# Side-chain replacements in a minibinder against Streptomyces TolB

The target is the TolB protein from Streptomyces.

Target sequence: MADIDGSPATRVTHTAGDDLHPTWSPDGKYLAFNRADASGHSRLIRMRLSTLAQTAITASGSHDWAPDWSHGNRIAFSRVDSSGYARLYLVRPDGTGPHRITAARLNDKNPSWSPDGTRLVFTRGGADDGDPEHLFLVRADGTGLTQLTKSDSHDLEADWRP

Starting binder sequence: GKVLLTQPFIARRPGEVLAMAMVYEVDEETGEQKLIAPKALLFNTEEFNEEMIEEIAEDFRKVLEEAGVSKEEAEKIIEEIRKEFEKKLKELQ

Computed backbone of the complex, before any changes:
Amino acid sequence: MADIDGSPATRVTHTAGDDLHPTWSPDGKYLAFNRADASGHSRLIRMRLSTLAQTAITASGSHDWAPDWSHGNRIAFSRVDSSGYARLYLVRPDGTGPHRITAARLNDKNPSWSPDGTRLVFTRGGADDGDPEHLFLVRADGTGLTQLTKSDSHDLEADWRP
Amino acid sequence: GKVLLTQPFIARRPGEVLAMAMVYEVDEETGEQKLIAPKALLFNTEEFNEEMIEEIAEDFRKVLEEAGVSKEEAEKIIEEIRKEFEKKLKELQ
């Protein structure tokens, strides 16, 4: 598509906020969110509110989303890694020390920290969109994996709300 | 091209909300995105009213102008943002 003068039209892509999965630092001074590039790969971004300065938490080219910032100053998120499955990862807010905490050949999504920052609740589903999903708990060190829901469910979201 | 990200209503604490708009320049060869026009506004929902919606919309319009967005496209985006804020205002009343 071109403007009247034949030059390529300037393209602006508008992304609504629900696709960003924003999460606050414990002190409220930073916001973390995921941002997709033009190829559809998503990375985690940290923004300091006082300056609006942004830094990438995760490397370009990965597919990372749904960050959740703990009171223990760690960020949990979902990543599609080399296995092709979505797995739960932790990282420090400065981007150091990324590591995986789940390993199943299933898709682990939307982690949410317990209030004390020691455990995560998340949704585990199969590879297909129609596959059943279940809520699970896991400790921050990857131990103590426990299924919370017994019946098949679809499109569950993990949350620590009462 | 350019990417616009908006988040009109991010709750931080009870009664405290962030609205933000950010424009990134995309490197067509690498896909890298560089922030070129950031704006964030923090406000209390008790202060939220129609006048504030217009102030936020005008601030976001300036962000779009700094980023080189056409007037026509900018007005379309601003109207979408205004509608989202008007909906939120009604929910608070």

Every structure and outcome described here comes from computational prediction, and none has been measured in the laboratory.

## The first strand and its neighbours

The first mutant carries Q7M in the binder's first strand, where Gln7 rests against target Gly17 and hydrogen-bonds to its backbone. Modelling Q7M suggests better binding to the target. Met7 reaches target Leu20, Pro22, Leu31 and Phe33, a nonpolar patch that probably suits methionine better than a polar amide. Although binder Tyr24 loses a hydrogen bond to target Arg35, this mutant becomes the template, the best design so far, on which subsequent replacements are made.

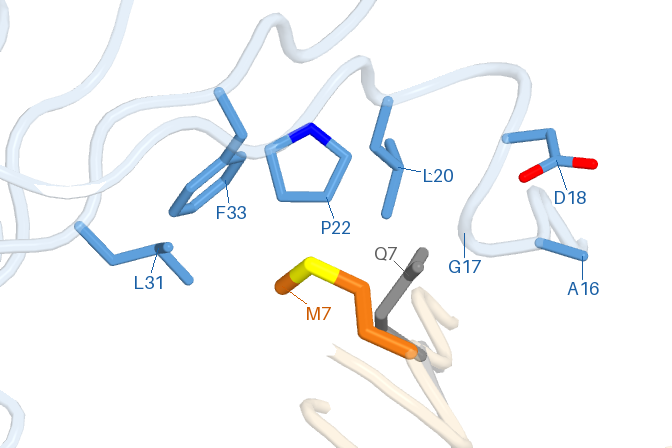
Q7M is shown with the old side chain in gray, the new one in orange, and target residues including Gly17, Leu20 and Phe33 in blue. Here and below, any dashes link polar atoms that lie close in one sampled model; some don't hold up in repeat predictions, and the text doesn't count them.

The next mutant combines Y24I and K39A. In the binder's second strand, Tyr24 lies against target Arg35 and Gln54 and hydrogen-bonds to the latter, while Lys39, in the third, grazes target Leu52. On this prediction, the pair would make binding much weaker. The binder can no longer be placed reliably. Isoleucine lacks tyrosine's reach and hydroxyl, a plausible cause, although K39A may contribute.

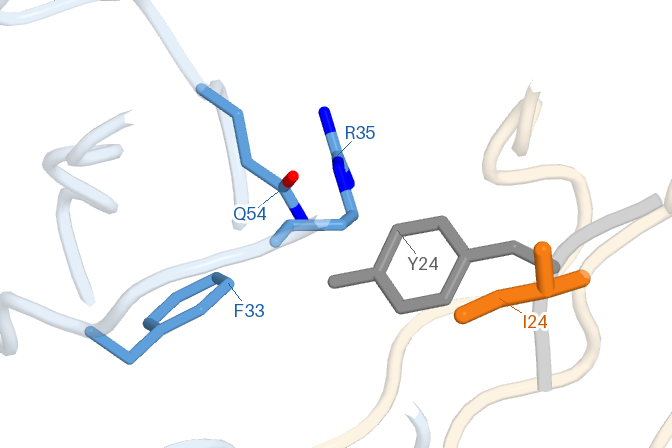
Y24I is shown with target Phe33, Arg35 and Gln54.

V3S and P38W replace binder Val3, which brushes target Thr13, and Pro38, which sits against target Leu52. Together they appear highly detrimental to predicted binding. No dependable arrangement of the complex emerges. Tryptophan may be too bulky for the proline's site, and serine may support the first strand less well than valine, but the effects cannot be separated.

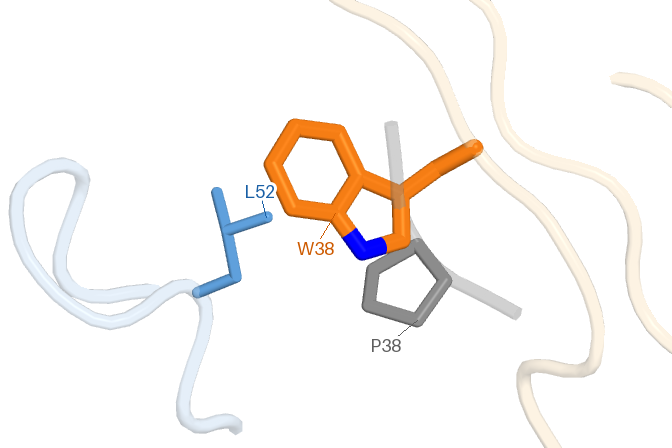
P38W is overlaid on the template's pose beside target Leu52.

P38A alters the same contact with target Leu52 and is paired with V69I, in a binder loop where Val69 meets target Val12. Introducing both into the binder decreases its predicted affinity. Ala38 still reaches target Leu52, but Ile69 only skims target Ile4, and the binder shifts. Binder Glu84 gains a hydrogen bond to target His14, while the first strand loses backbone hydrogen bonds to target Arg11 and Thr13. This loosened pairing may explain the decline.

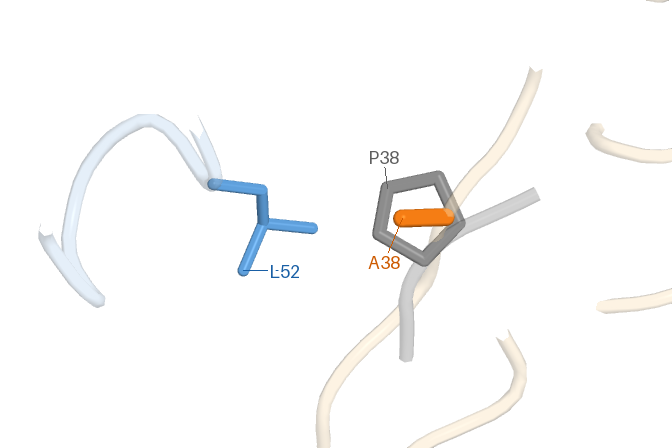
P38A is shown beside target Leu52.

L5R and F9M both fall in the binder's first strand, where Leu5 contacts target Leu20 and Arg35 and Phe9 has no consistent partner. With these replacements, predicted binding goes up. The binder repositions, with Arg5 hydrogen-bonding to the backbone of target Ala36 and Asp37, and Met9 covering target Leu20, Pro22, Leu31 and Phe33. The backbone of binder Leu4 gains a bond to target Arg11 and loses one to Thr15. The strand seems to slide so that a hydrogen-bond donor faces backbone carbonyls and a flexible nonpolar chain faces the hydrophobic patch. Both replacements enter the template, and neither can be credited alone.

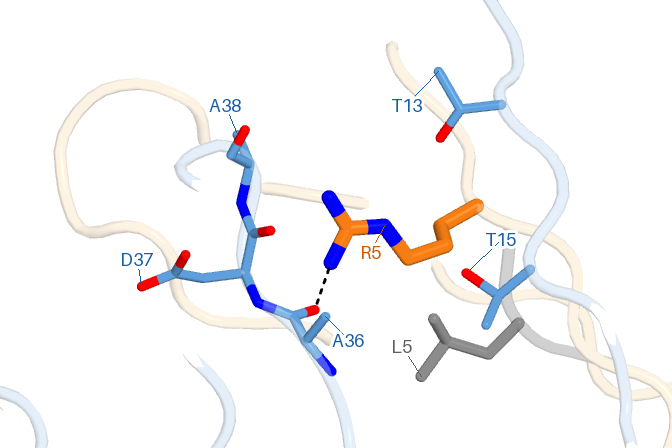
L5R is shown near target Thr15, Ala36 and Asp37, with the old binder overlaid on the new pose.

## The nonpolar face of the sheet

L35N replaces a leucine in the binder's third strand that only lightly touches target Leu52 and Gln54. When it is introduced into the template, modelled binding declines. Asn35 keeps both marginal contacts, but binder Arg5 no longer rests against target Asp37, nor binder Met20 against target Leu52. Leucine may help to seat the sheet in a way that the more polar asparagine cannot.

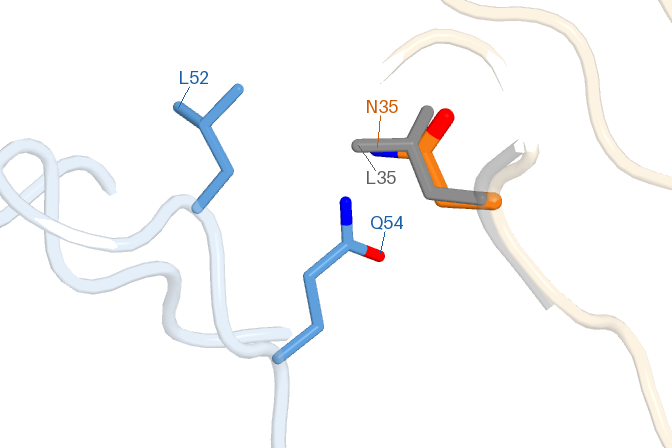
L35N is shown with target Leu52 and Gln54.

L18I changes a residue of the binder's second strand that nestles among target Trp24, Leu31 and Leu49. Modelling this replacement suggests far poorer binding. The complex has no trustworthy geometry from which to read new contacts. Because the two side chains are isomers, shape is the likely cause: isoleucine branches nearer the backbone and may fit this hydrophobic cluster badly.

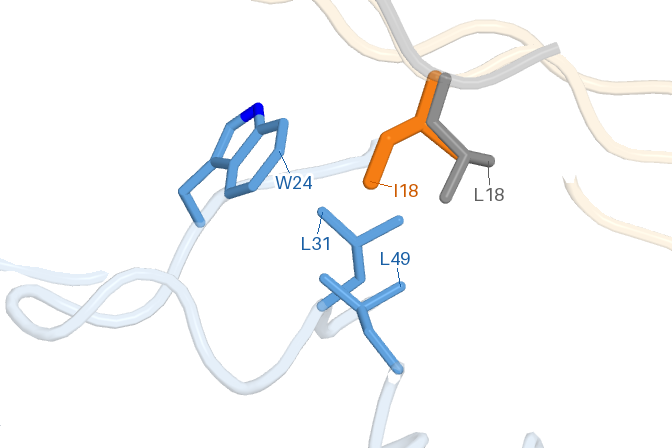
L18I is shown among target Trp24, Leu31 and Leu49.

Another mutant pairs A11S with V69I. Binder Ala11 fits against target Pro22, Trp24 and Leu31, and binder Val69 against target Thr10 and Val12. On this prediction, the pair would weaken binding greatly. The binder's position becomes uncertain. A serine hydroxyl could be costly in such nonpolar surroundings, but V69I also occurs in an earlier unfavorable mutant and may share responsibility.

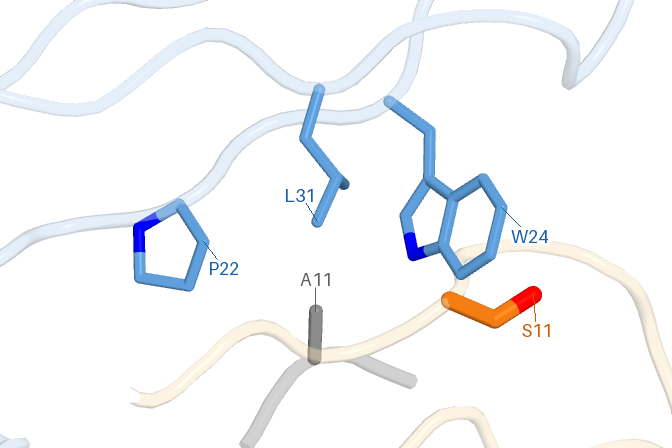
A11S is overlaid on the template's pose with target Pro22, Trp24 and Leu31.

## Contacts along target Arg11 to Thr15

E80V lies in the binder's second helix, where Glu80 makes only glancing contact with target His14. The replacement appears strongly detrimental to computed binding. Val80 settles against that histidine, yet contacts vanish elsewhere, including binder Arg5 with target Asp37 and a backbone hydrogen bond from binder Ala67 to target Thr10. The local contacts do not explain so large an effect; the lost charge or valine's poor helix propensity might.

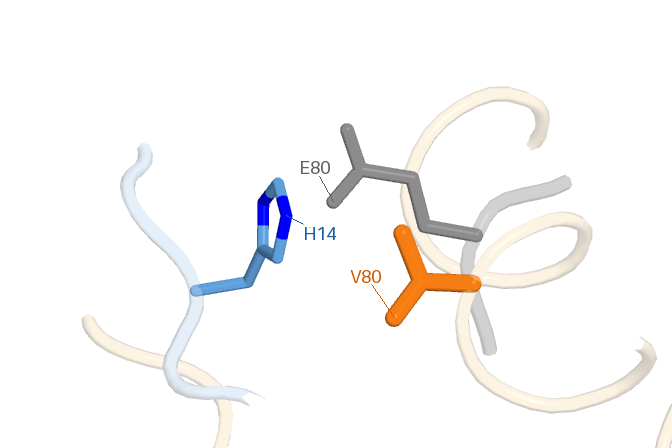
E80V is shown beside target His14.

Y24F and E28A alter binder Tyr24, still lying against target Arg35 and hydrogen-bonded to Gln54, and binder Glu28, a loop residue that forms a salt bridge with target Arg11. Introducing them sharply decreases predicted affinity. No reliable binding mode remains. Phenylalanine keeps the ring without its hydroxyl and alanine has no charge, so the loss of either polar interaction, or both, could be responsible.

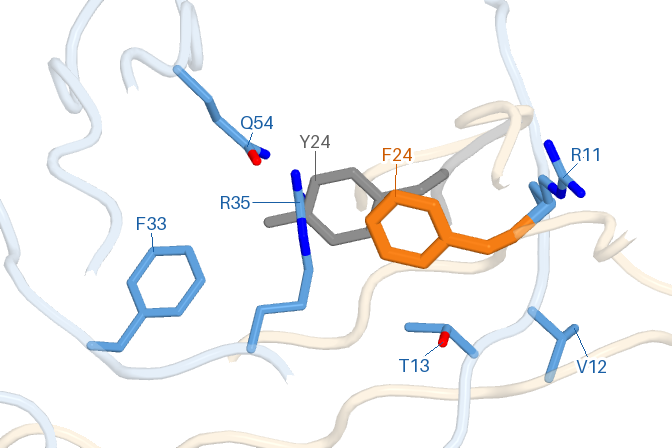
Y24F is shown with target residues including Arg11, Arg35 and Gln54.

R5H and T6H change adjacent binder residues. Arg5 hydrogen-bonds to the backbone of target Ala36 and Asp37, while Thr6 pairs with the backbone of target Thr13 and Thr15 and hydrogen-bonds to His14. With the two histidines, expected binding goes down steeply. The prediction fails to settle on a placement. Histidine probably cannot match arginine's reach, and a ring at position 6 may disturb the strand pairing.

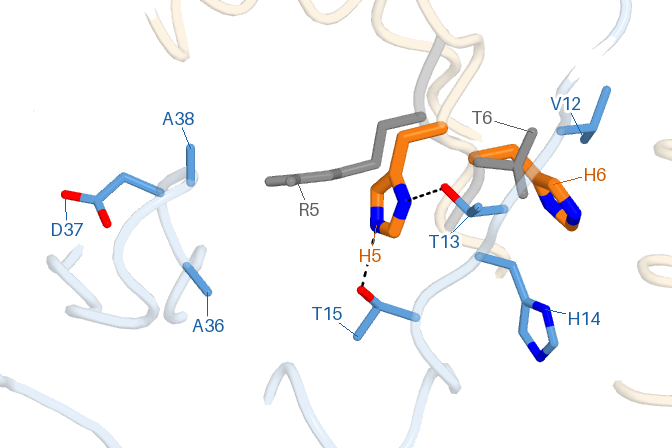
R5H and T6H are shown with target residues including Thr13, His14, Thr15, Ala36 and Asp37.

K39L and E80R replace two peripheral binder residues, Lys39 grazing target Leu52 and Glu80 grazing target His14. When both are introduced into the template, predicted binding declines severely. The docking is too uncertain to interpret, and the sparse original contacts offer no explanation. Both positions have now changed in two strongly unfavorable mutants, which may reflect roles in the binder's fold or charge balance.

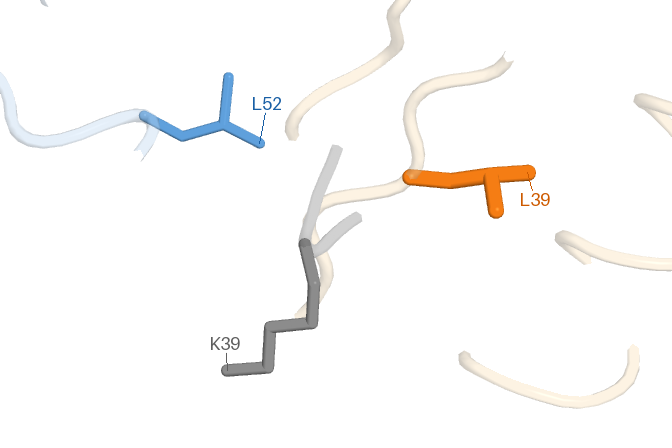
K39L is overlaid on the template's pose near target Leu52.

P8V replaces a proline in the binder's first strand that leans on target His14. Modelling P8V suggests better binding. Val8 merely brushes target Leu20, and binder Leu35 gains contact with target Gln54, while hydrogen bonds from binder Leu4 to target Arg11 and binder Arg5 to target Asp37 disappear. These changes do not readily explain the gain. Valine may instead regularize the strand, since it favors extended conformations and has the backbone NH that proline lacks. P8V joins the template.

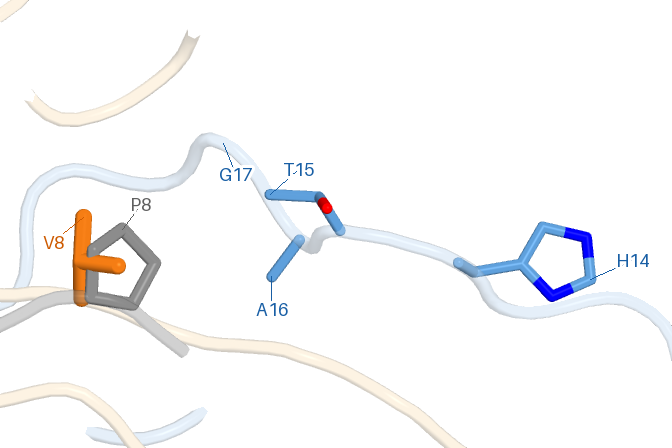
P8V is shown with target His14, Thr15, Ala16 and Gly17.

## The surface around target Arg35

R5L and M9F restore two starting residues. In the template, Arg5 hydrogen-bonds to the backbone of target Ala36, and Met9 covers target Leu20, Pro22 and Phe33. On this prediction, the reversal would make binding far weaker. No well-defined complex results. Leucine cannot supply arginine's side-chain hydrogen bond, and a rigid phenyl ring may fit the patch less readily than methionine, although the pair again changes together.

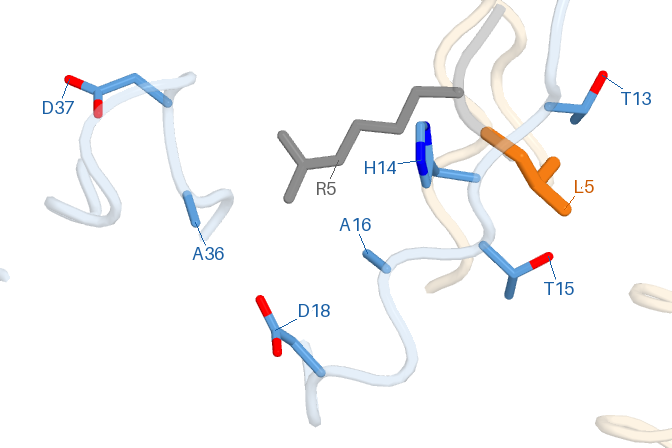
R5L is overlaid on the template's pose near target Thr15, Asp18, Ala36 and Asp37.

Q33M replaces a glutamine in the binder's third strand that hydrogen-bonds to the backbone of target Ala36. It appears detrimental to modelled binding. Met33 lies against target Arg35 and Asp37, and binder Leu4 regains its backbone bond to target Arg11. These gains presumably fall short of repaying the lost amide interaction, and the template is unchanged.

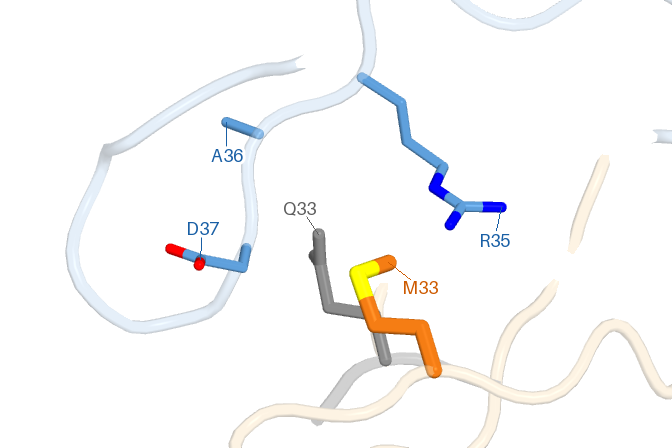
Q33M is shown with target Arg35, Ala36 and Asp37.

K2A and Y24H alter binder Lys2, now only in faint contact with target Arg11, and binder Tyr24, with its contacts to target Arg35 and Gln54. Introducing the pair greatly decreases expected affinity. The binder shifts, Ala2 has no lasting partner, His24 scarcely reaches the tyrosine's two partners, and binder Leu35 parts from target Gln54. Histidine may be too short for this site, although K2A cannot be excluded as a cause.

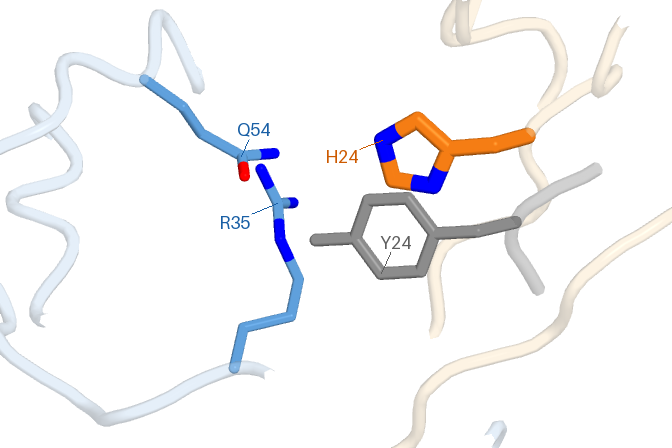
Y24H is shown with target Arg35 and Gln54, with the old binder overlaid on the new pose.

M20V is then combined with Q33M. Binder Met20, in the second strand, contacts target Met47 and Leu52, while binder Gln33 bonds to the backbone of target Ala36. With this combination, predicted binding goes up. Val20 retains only target Met47, Met33 rests on target Arg35, and binder Met9 recovers contact with target Leu31. Because Q33M alone is unfavorable on the same template, the gain points to M20V, at least in the presence of Met33. The compact, strand-favoring valine may let the sheet sit closer. Both replacements are kept.

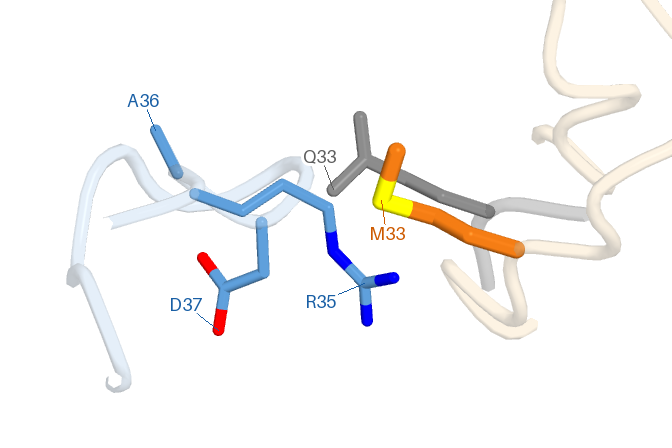
Q33M is shown in the double mutant with target Arg35, Ala36 and Asp37.

## The interface as a whole

The best design carries L5R, Q7M, P8V, F9M, M20V and Q33M. Its interface is confidently modelled, and it is predicted to bind far better than the starting design.

Final binder sequence: GKVLRTMVMIARRPGEVLAVAMVYEVDEETGEMKLIAPKALLFNTEEFNEEMIEEIAEDFRKVLEEAGVSKEEAEKIIEEIRKEFEKKLKELQ

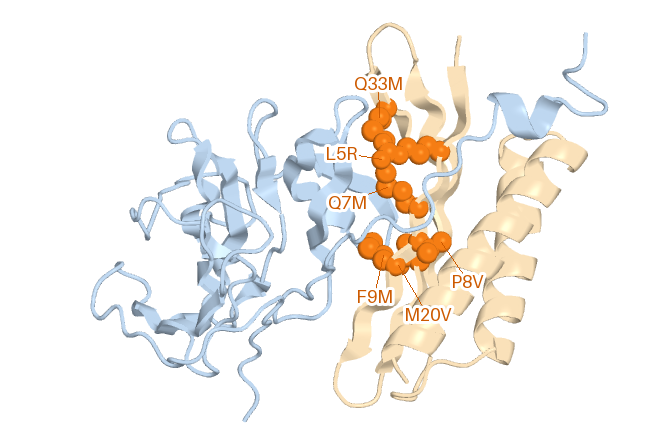
The final complex is shown with the target in pale blue, the binder in pale orange, and side chains that differ from the start as orange spheres.

The predictions favor a binder whose first strand hydrogen-bonds along target Arg11 to Thr15 through the backbone of Leu4 and Thr6, with valine rather than proline at position 8. Position 5 suits a long, positive donor: in the final model, Arg5 forms a salt bridge with target Asp18 and bonds to the backbone of target Ala36. Flexible nonpolar chains at binder positions 7 and 9 together cover target Leu20, Pro22, Leu31 and Phe33.

Around this centre, the predictions favor a small Ala11 and the particular shape of Leu18 beside target Trp24, a compact Val20 against target Met47, and Tyr24 and Leu35 against target Gln54. Met33 has no demonstrated benefit of its own.

Single replacements argue against isoleucine at binder position 18, asparagine at 35 and valine at 80. Paired replacements argue, less conclusively, against changing binder Arg5, Thr6, Ala11, Tyr24, Pro38, Lys39 or Val69. On this target, neither a conservative replacement nor a marginal contact can be assumed harmless to predicted binding.